# Tuning a helical minibinder against a Bacteroides cupin protein

The target was a cupin domain-containing protein from Bacteroides sp. 51, possibly just one domain of it.

Target sequence: MNEGSRIQCYRLGRGRVEHIAHAAHYRLFFLLEGKIFLKSQVAGKHLLYAKEMMMLPAGSEISCSAFDKSKFVILDCTVLRAKGNVSYMEELKEVALVYEPEKMVFPICIKLEKVLNGFFGYTMDGSCYTDSYDAVFIFLRSLYTPQELGALFAPMIRVELKVES

Starting 65-residue minibinder: MKKKKEKIKAGDVVLELMIEMLKNLKDEEDKKILKKFLKKFLKFTKKKGEVSDKAKKKAEKYLDQ

Predicted complex (target, then binder):
């Protein structure tokens, strides 16, 4: 069976580079402090500032170069199991079909920023957060509209739709 | 004229937001999942001193319902 989702917190000093290993699943990247240049073979190059987030592609190593002292959080987006979450993700497919993405980077709202800062200070290995994706997705549903989440998750959703067609 | 000297910890804000969400959730499965997550969060934040005793007691009281 699939593993549960993990929440991982990073601190990266100015001028340092962190290499995030590839995974078979998509992940969300949340930048809380600093300035990060993200590079991947699949998603290209993106400059993120504090309070910005984006979906990270599956199947590619990702390099994070810190222009400033930075704090960021990564959430593994594995399988949603809660019935309400599964239904909501299906609703997001309709949003993703009509969304014309010109950007991959989105702002983190104030409430989400505060929640993510509350997670900081953990080294959250996988033993701590089995099924974290369901819980965090419920939290995201409470803070964002379907349009906002559809845009954020579009890279993941579009790959799924493309395979089905 | 600003600011009383309140020491609001980051974990306190998270706990209050999670409790608010739990009160507004209608699906019992969603509630169960988020409550389990909240319990794990409380365990980790206590080790780091990221939660005030007041906020901790409030969350624990809610979870015992």
């Amino acid at each position: 069976m699939n593993e549960g989702s993990r929440i991982q917190c990073y601190r990266l000093g100015r001028g340092r580079v962190e290499h995030i290993a590839h995974a078979a699943h998509y992940r969300l990247f949340f930048l809380l402090e600093g300035k990060i240049f993200l590079k991947s073979q699949v998603a290209g190059k993106h400059l993120l500032y504090a309070k910005e987030m984006m979906m990270l592609p599956a199947g590619s190593e990702i390099s994070c170069s810190a222009f400033d002292k930075s704090k960021f959080v990564i959430l593994d987006c594995t399988v949603l199991r809660a019935k309400g979450n599964v239904s909501y993700m299906e609703e997001l497919k309709e949003v993703a079909l009509v969304y014309e993405p010109e950007k991959m980077v989105f702002p983190i709202c104030i409430k989400l920023e505060k929640v993510l800062n509350g997670f900081f200070g953990y080294t959250m290995d996988g033993s701590c957060y089995t099924d974290s994706y369901d819980a965090v997705f419920i939290f995201l549903r409470s803070l964002y509209t379907p349009q906002e989440l559809g845009a954020l998750f579009a890279p993941m959703i579009r790959v799924e739709l493309k395979v089905e067609s | 004229m600003k600011k009383k000297k309140e020491k609001i910890k980051a974990g306190d804000v998270v706990l209050e937001l999670m409790i608010e969400m739990l009160k507004n959730l209608k699906d019992e499965e969603d509630k169960k999942i988020l409550k389990k997550f909240l319990k794990k969060f409380l365990k980790f934040t206590k080790k780091k001193g990221e939660v005030s005793d007041k906020a901790k007691k409030k969350a624990e009281k809610y979870l015992d319902q």

The site was mostly helical, spanning target Lys111 to Asp125 and Asp134 to Ser142, with an intervening loop and a patch around Ala82. Below, residues numbered up to 65 belong to the binder and higher ones to the target.

All structures and binding effects came from evaluating computer models, with nothing measured. Each round mutated the best design so far, called the reference.

## Round 1: Val13Arg, Met21Phe, Lys40Arg

In the binder's first helix, Val13 rested against target Lys114, and Met21 against Phe139 and Ser142. Lys40, in the second helix, grazed Thr130. Predicted binding was about unchanged, so the starting design remained the reference.

Phe21 additionally reached Leu143, and Arg40 met Cys128 and formed a salt bridge with Asp131. Arg13 found no stable partner and Phe41 lost Phe119, so gains and losses may have cancelled.

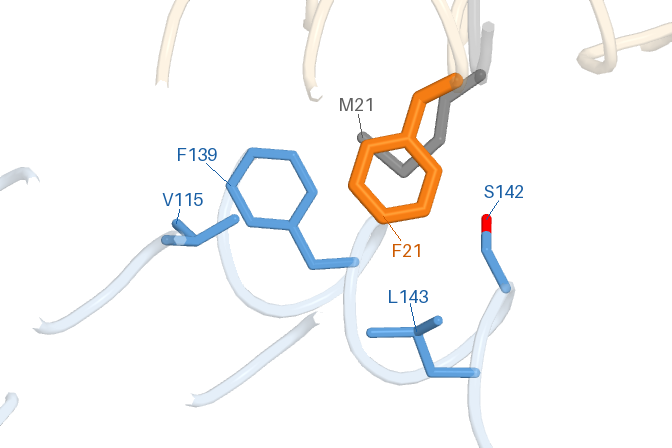
Met21Phe near target Val115, Phe139, Ser142 and Leu143, with the old side chain gray, the new one orange and target residues blue. Here and below, any dashes link polar atoms that lie close in one sampled model; a bond that most other predictions lack is treated as absent in the text.

## Round 2: Met21Ile, Glu29Trp, Asp30Val

Alongside Met21, this changed two acids in the second helix. Glu29 touched target Ala82 and hydrogen-bonded to the Lys83 backbone, while Asp30 lay against Ile138 and paired with Arg141. The variant was predicted to bind more weakly.

It could not be placed reliably. Valine cannot form Asp30's salt bridge, one plausible cost.

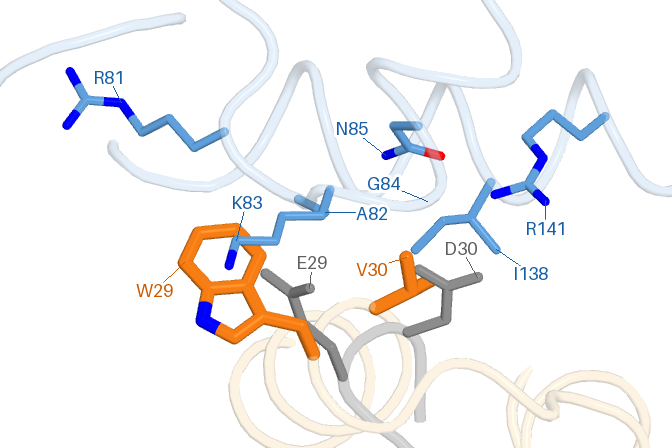
Asp30Val and Glu29Trp near target Ala82, Lys83, Ile138 and Arg141.

## Round 3: Glu29Thr, Leu34Tyr, Phe41Glu

Glu29 bordered target Ala82, Leu34 touched Ile138, and Phe41 covered Gly118 and Phe119. This combination was predicted to bind much more weakly.

No dependable pose emerged. A carboxylate probably suited Phe41's nonpolar patch poorly, though the other mutations may have contributed.

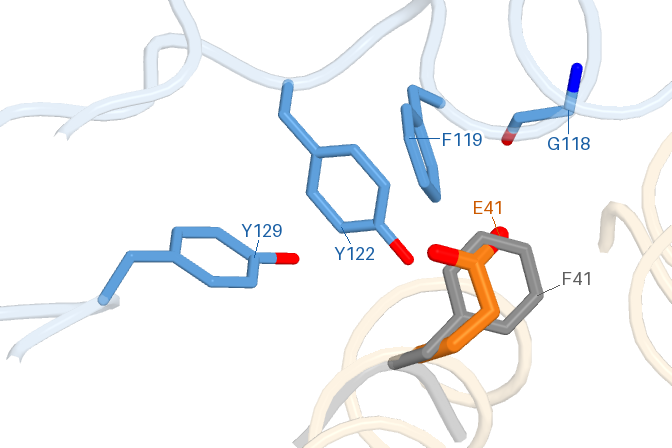
Phe41Glu near target Gly118, Phe119, Tyr122 and Tyr129, with the variant laid onto the earlier design's pose.

## Round 4: Met21Phe, Ile33Val

Met21 sat by target Phe139 and Ser142, and Ile33 nestled among Ala82, Asp134, Ala135 and Ile138. Predicted binding stayed about level.

Phe21 again reached Leu143, while the shorter Val33 lost both alanines, possibly an even trade.

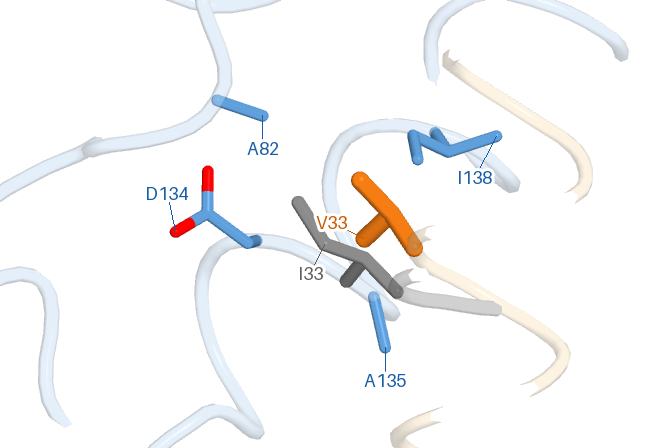
Ile33Val near target Ala82, Asp134, Ala135 and Ile138.

## Round 5: Val13Ile, Glu29Leu, Ile33Val

Val13 had touched target Lys114, while Glu29 and Ile33 shared Ala82. The model predicted weaker binding.

The pose was uncertain. Since Val33 had just been tolerated, suspicion fell on the other mutations, or on changing both of Ala82's neighbors together.

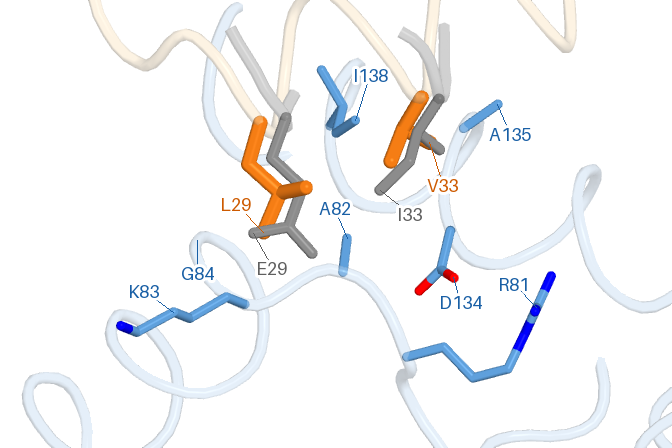
Ile33Val and Glu29Leu near target Ala82, Lys83, Asp134 and Ile138.

## Round 6: Ala10Thr, Ile33Gln

Ala10, in the first helix, only brushed target Gly118, whereas Ile33 was well seated by Ala135 and Ile138. The variant was predicted to bind about as tightly as the reference.

Gln33 only skimmed Asp134 and Ile138. However, Thr10 settled onto Gly118, and Phe37 and Lys40 reached Asp131, which perhaps compensated.

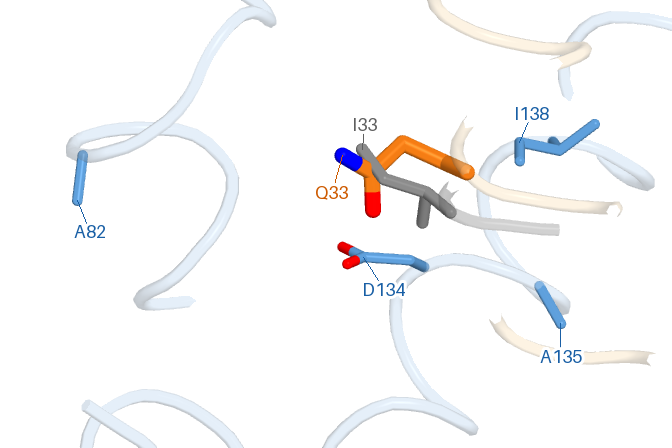
Ile33Gln near target Ala82, Asp134, Ala135 and Ile138.

## Round 7: Leu17Trp, Glu29Met, Lys48Tyr

Leu17 lay among target Lys111, Val115 and Phe139, Glu29 hydrogen-bonded to Lys83, and Lys48 grazed Gly121. Predicted affinity hardly moved.

Trp17 exchanged Val115 for Leu143, while Met29 and Tyr48 made only glancing contact. Glu29's hydrogen bond thus seemed dispensable here.

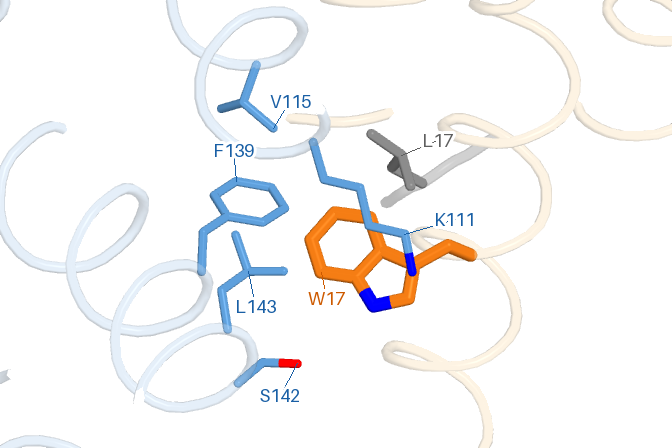
Leu17Trp near target Lys111, Val115, Phe139 and Leu143.

## Round 8: Ala10Leu, Asp30Ile, Phe41Leu

Ala10 and Phe41 were both near target Gly118, and Asp30 paired with Arg141. Much weaker binding was predicted.

There was no trustworthy pose. Removing Asp30's charge was again a candidate cause, though inseparable from the changes around Gly118.

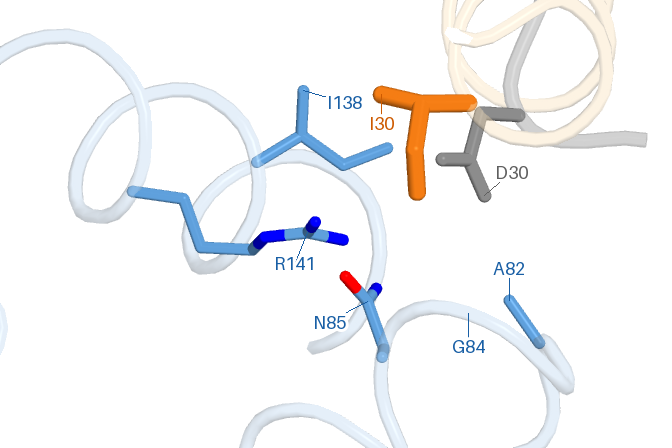
Asp30Ile near target Ala82, Gly84, Ile138 and Arg141.

## Round 9: Met21Ser, Leu25Phe

Met21 covered target Phe139 and Ser142, and Leu25, in the loop between the binder's helices, touched Ile138. The pair was predicted to bind more weakly.

The binder's placement was unresolved. Serine offers Phe139 little nonpolar surface, and phenylalanine may have crowded the loop.

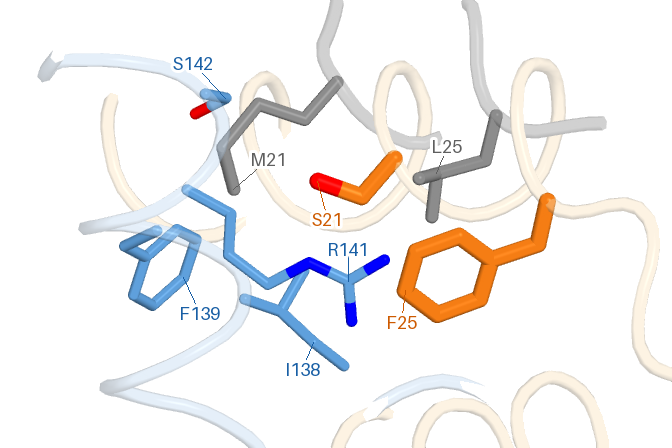
Met21Ser and Leu25Phe near target Ile138, Phe139, Arg141 and Ser142.

## Round 10: Asp30Gln, Ile33Phe

Both original residues touched target Ile138, with Asp30 also engaging Arg141. This variant was predicted to bind far more weakly.

No convincing complex formed in the model. Glutamine is polar but lacks the charge that complements arginine, and a ring at 33 may have been too bulky.

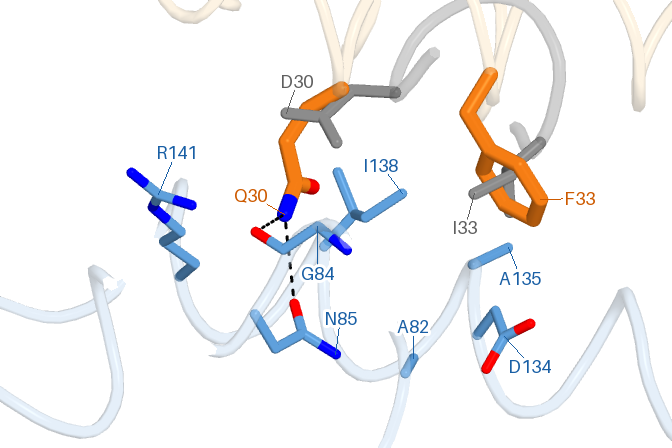
Asp30Gln and Ile33Phe near target Ala82, Ala135, Ile138 and Arg141.

## Round 11: Ala10Tyr, Ile33Phe, Lys40Ile

Ala10 and Lys40 lightly touched target Gly118 and Thr130, respectively, while Ile33 sat between Ala82 and Ile138. The prediction was for weaker binding.

The pose was again unreliable. Phe33 had now accompanied a decline even with Asp30 intact, consistent with limited room there, though it was never tested alone.

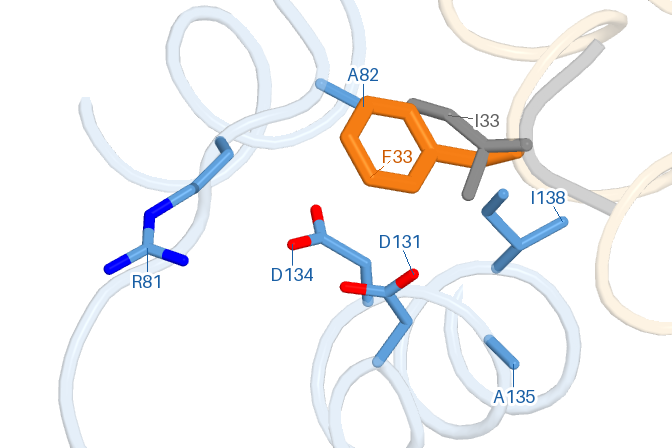
Ile33Phe near target Ala82, Asp134, Ala135 and Ile138.

## Round 12: Leu17Ile, Leu34Ile, Phe37Leu

Leu17 contacted target Lys111, Val115 and Phe139, Leu34 contacted Ile138, and Phe37 lay on Phe119 and Ala135. The variant was predicted to bind more tightly and became the reference.

Ile17 traded Phe139 for Lys114, while Ile34 added Ala135 and Phe139. Leu37 kept Phe119 and met Asp131, and Lys40 hydrogen-bonded to the Ser127 backbone. Reshaping these side chains while keeping them nonpolar probably improved the fit collectively.

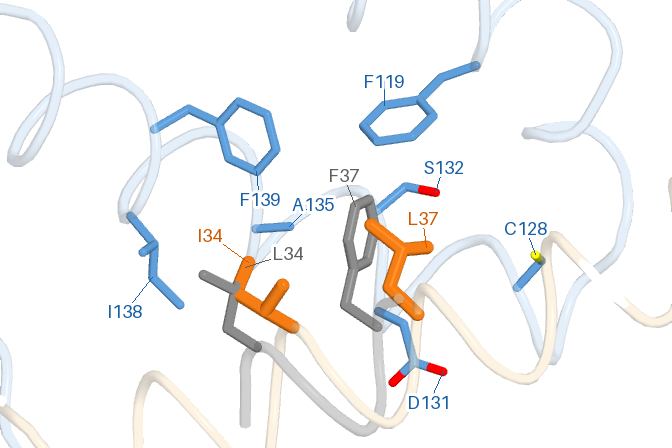
Phe37Leu and Leu34Ile near target Phe119, Asp131, Ala135, Ile138 and Phe139.

## Round 13: Met18Thr, Lys40Asn, Thr45Arg

Met18 and Thr45 now only skimmed target Phe139 and Tyr122, respectively. Lys40 engaged Ser127 and Cys128 and made a salt bridge with Asp131. Tighter binding was predicted, and all three mutations were carried forward.

Arg45 hydrogen-bonded to the backbone of Asn117 and Gly118, and Phe41 settled against Gly118, while Thr18 and Asn40 made little contact. The new interactions may have outweighed those Lys40 gave up.

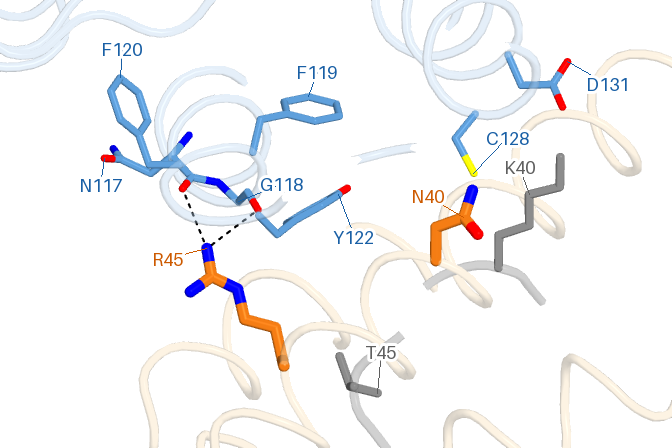
Lys40Asn and Thr45Arg near target Asn117, Gly118, Tyr122, Cys128 and Asp131.

## Round 14: Met21Val, Arg45Tyr

Met21 still faced target Phe139 and Ser142, and Arg45 held its backbone hydrogen bonds. This pair was predicted to bind more tightly, giving a new reference.

Val21 kept methionine's partners, but Tyr45 merely brushed Asn117 and Gly118, so the mutated residues' own contacts did not explain the gain. Elsewhere, Thr18 closed onto Phe139, Lys36 met Tyr129, and Ile33's backbone hydrogen-bonded to Tyr129, suggesting better overall seating.

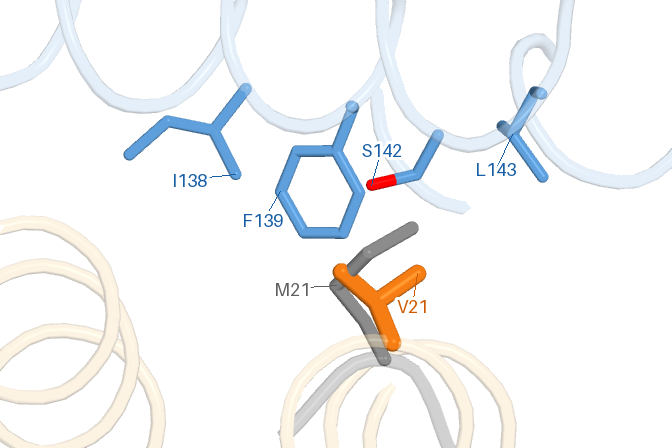
Met21Val near target Ile138, Phe139, Ser142 and Leu143.

## Round 15: Val13Asp, Ile17Val, Phe41Leu

Val13 touched target Lys114, Ile17 touched Lys111, Lys114 and Val115, and Phe41 covered Gly118 and Phe119. Predicted binding was essentially the same, and the reference stood.

Asp13 and Val17 kept their partners, while Leu41 moved to Tyr122. Ile33 and Lys36 lost Tyr129, but new contacts from Val14 to Val115 and Glu20 to Lys111 may have offset that.

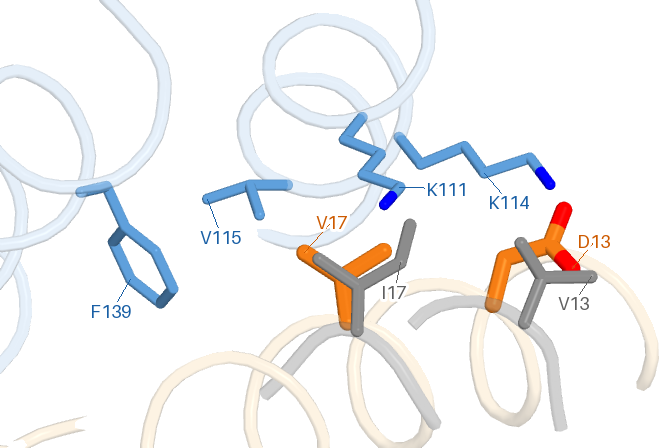
Ile17Val and Val13Asp near target Lys111, Lys114, Val115 and Phe139.

## Round 16: Ile33Thr, Ile34Leu, Tyr45Arg

Ile33 and Ile34 shared target Ala135 and Ile138, and Tyr45 grazed Asn117 and Gly118. The variant was expected to bind more weakly.

The pose shifted. Leu34 kept its partners and Arg45 met Tyr122, but Thr33 retained only Asp134 and Ile138. Residues 33, 36 and 37 all lost Tyr129, a possible reason for the decline.

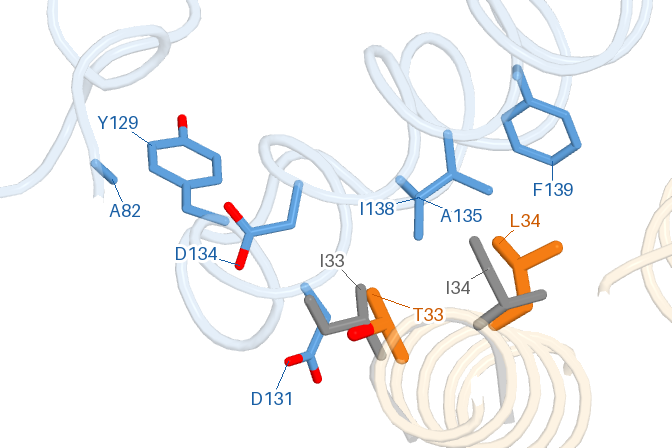
Ile33Thr and Ile34Leu near target Ala82, Tyr129, Ala135, Ile138 and Phe139.

## Round 17: Phe41Leu, Tyr45Arg

Phe41 lay over target Gly118 and Phe119, with Tyr45 one turn along, lightly touching Asn117 and Gly118. Together, the mutations were predicted to bind far more weakly.

Leu41 again moved to Tyr122, and Arg45 hydrogen-bonded to Gly118. Ile34 lost Phe139, and Ile33 and Lys36 lost Tyr129. Leu41 had been tolerated in round 15 and Arg45 in round 13, so losing both rings together may have been the problem.

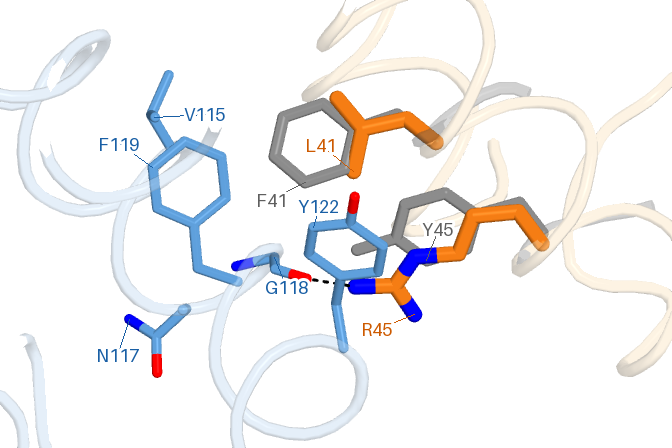
Phe41Leu and Tyr45Arg near target Asn117, Gly118, Phe119 and Tyr122.

## Round 18: Ile17Thr, Asp27Ser, Asn40Lys

Ile17 sat against target Val115 and the neighboring lysines, loop residue Asp27 brushed Gly84, and Asn40 rested on Tyr122. Binding was predicted to be weaker.

Thr17 kept its partners, Ser27 had no lasting contact, and Lys40 met Tyr129 and regained the Asp131 salt bridge. However, Thr18 lost Phe139, Val21 lost Ser142, and Ile33 lost its Tyr129 hydrogen bond. Threonine's hydroxyl may suit Val115 less well than a nonpolar group.

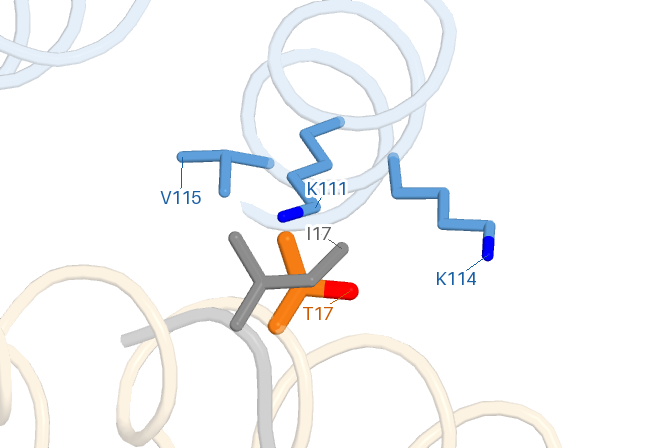
Ile17Thr near target Lys111, Lys114 and Val115.

## Round 19: Glu20Leu, Phe41Lys, Phe44Lys

Glu20 formed a salt bridge with target Lys111, Phe41 covered Gly118 and Phe119, and Phe44 lay along Gly121, Tyr122 and Asp125. The model predicted much weaker binding.

The binder adopted a different pose, with Leu20 on Val115, both new lysines paired with Asp131, and Lys41 also with Asp134. These salt bridges apparently could not replace the aromatic packing and Glu20's charge pair.

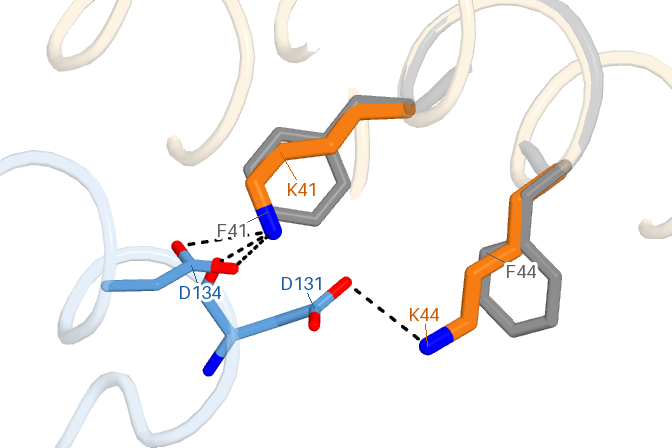
Phe41Lys and Phe44Lys near target Asp131 and Asp134, with the old binder laid onto the new pose.

## What the predictions favor

The best design came from round 14, carrying Leu17Ile, Met18Thr, Met21Val, Leu34Ile, Phe37Leu, Lys40Asn and Thr45Tyr. It was predicted to bind far more tightly than the start, with a confidently modelled interface.

Final sequence: MKKKKEKIKAGDVVLEITIEVLKNLKDEEDKKIIKKLLKNFLKFYKKKGEVSDKAKKKAEKYLDQ

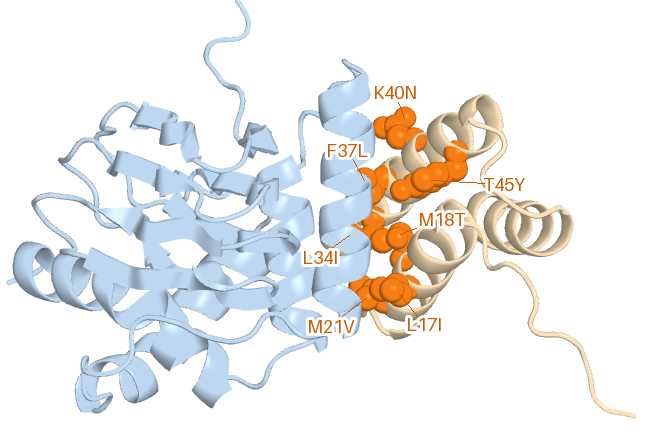
The final complex, with the target pale blue, the binder pale orange and side chains that differ from the start as orange spheres.

Although no mutation was tested alone, the predictions favor a core of medium-sized nonpolar side chains: binder Ile17 on target Val115, Val21 on Phe139, Leu25, Ile33 and Ile34 around Ile138, and Leu37 by Phe119 and Tyr129. They also favor aromatic residues at 41 and 44, over the glycine-rich stretch from Gly118 to Tyr122, with tyrosine alongside at 45.

Around that core, the preferred design pairs binder Asp30 with target Arg141, Glu20 with Lys111 and Lys36 with Asp131. Every variant replacing Asp30 was predicted to bind more weakly, whereas a salt bridge from position 40 was unnecessary.

The predictions argue against charges at 41 and 44, phenylalanine at 33, small polar residues at 17 or 21, and removing the rings at 41 and 45 together.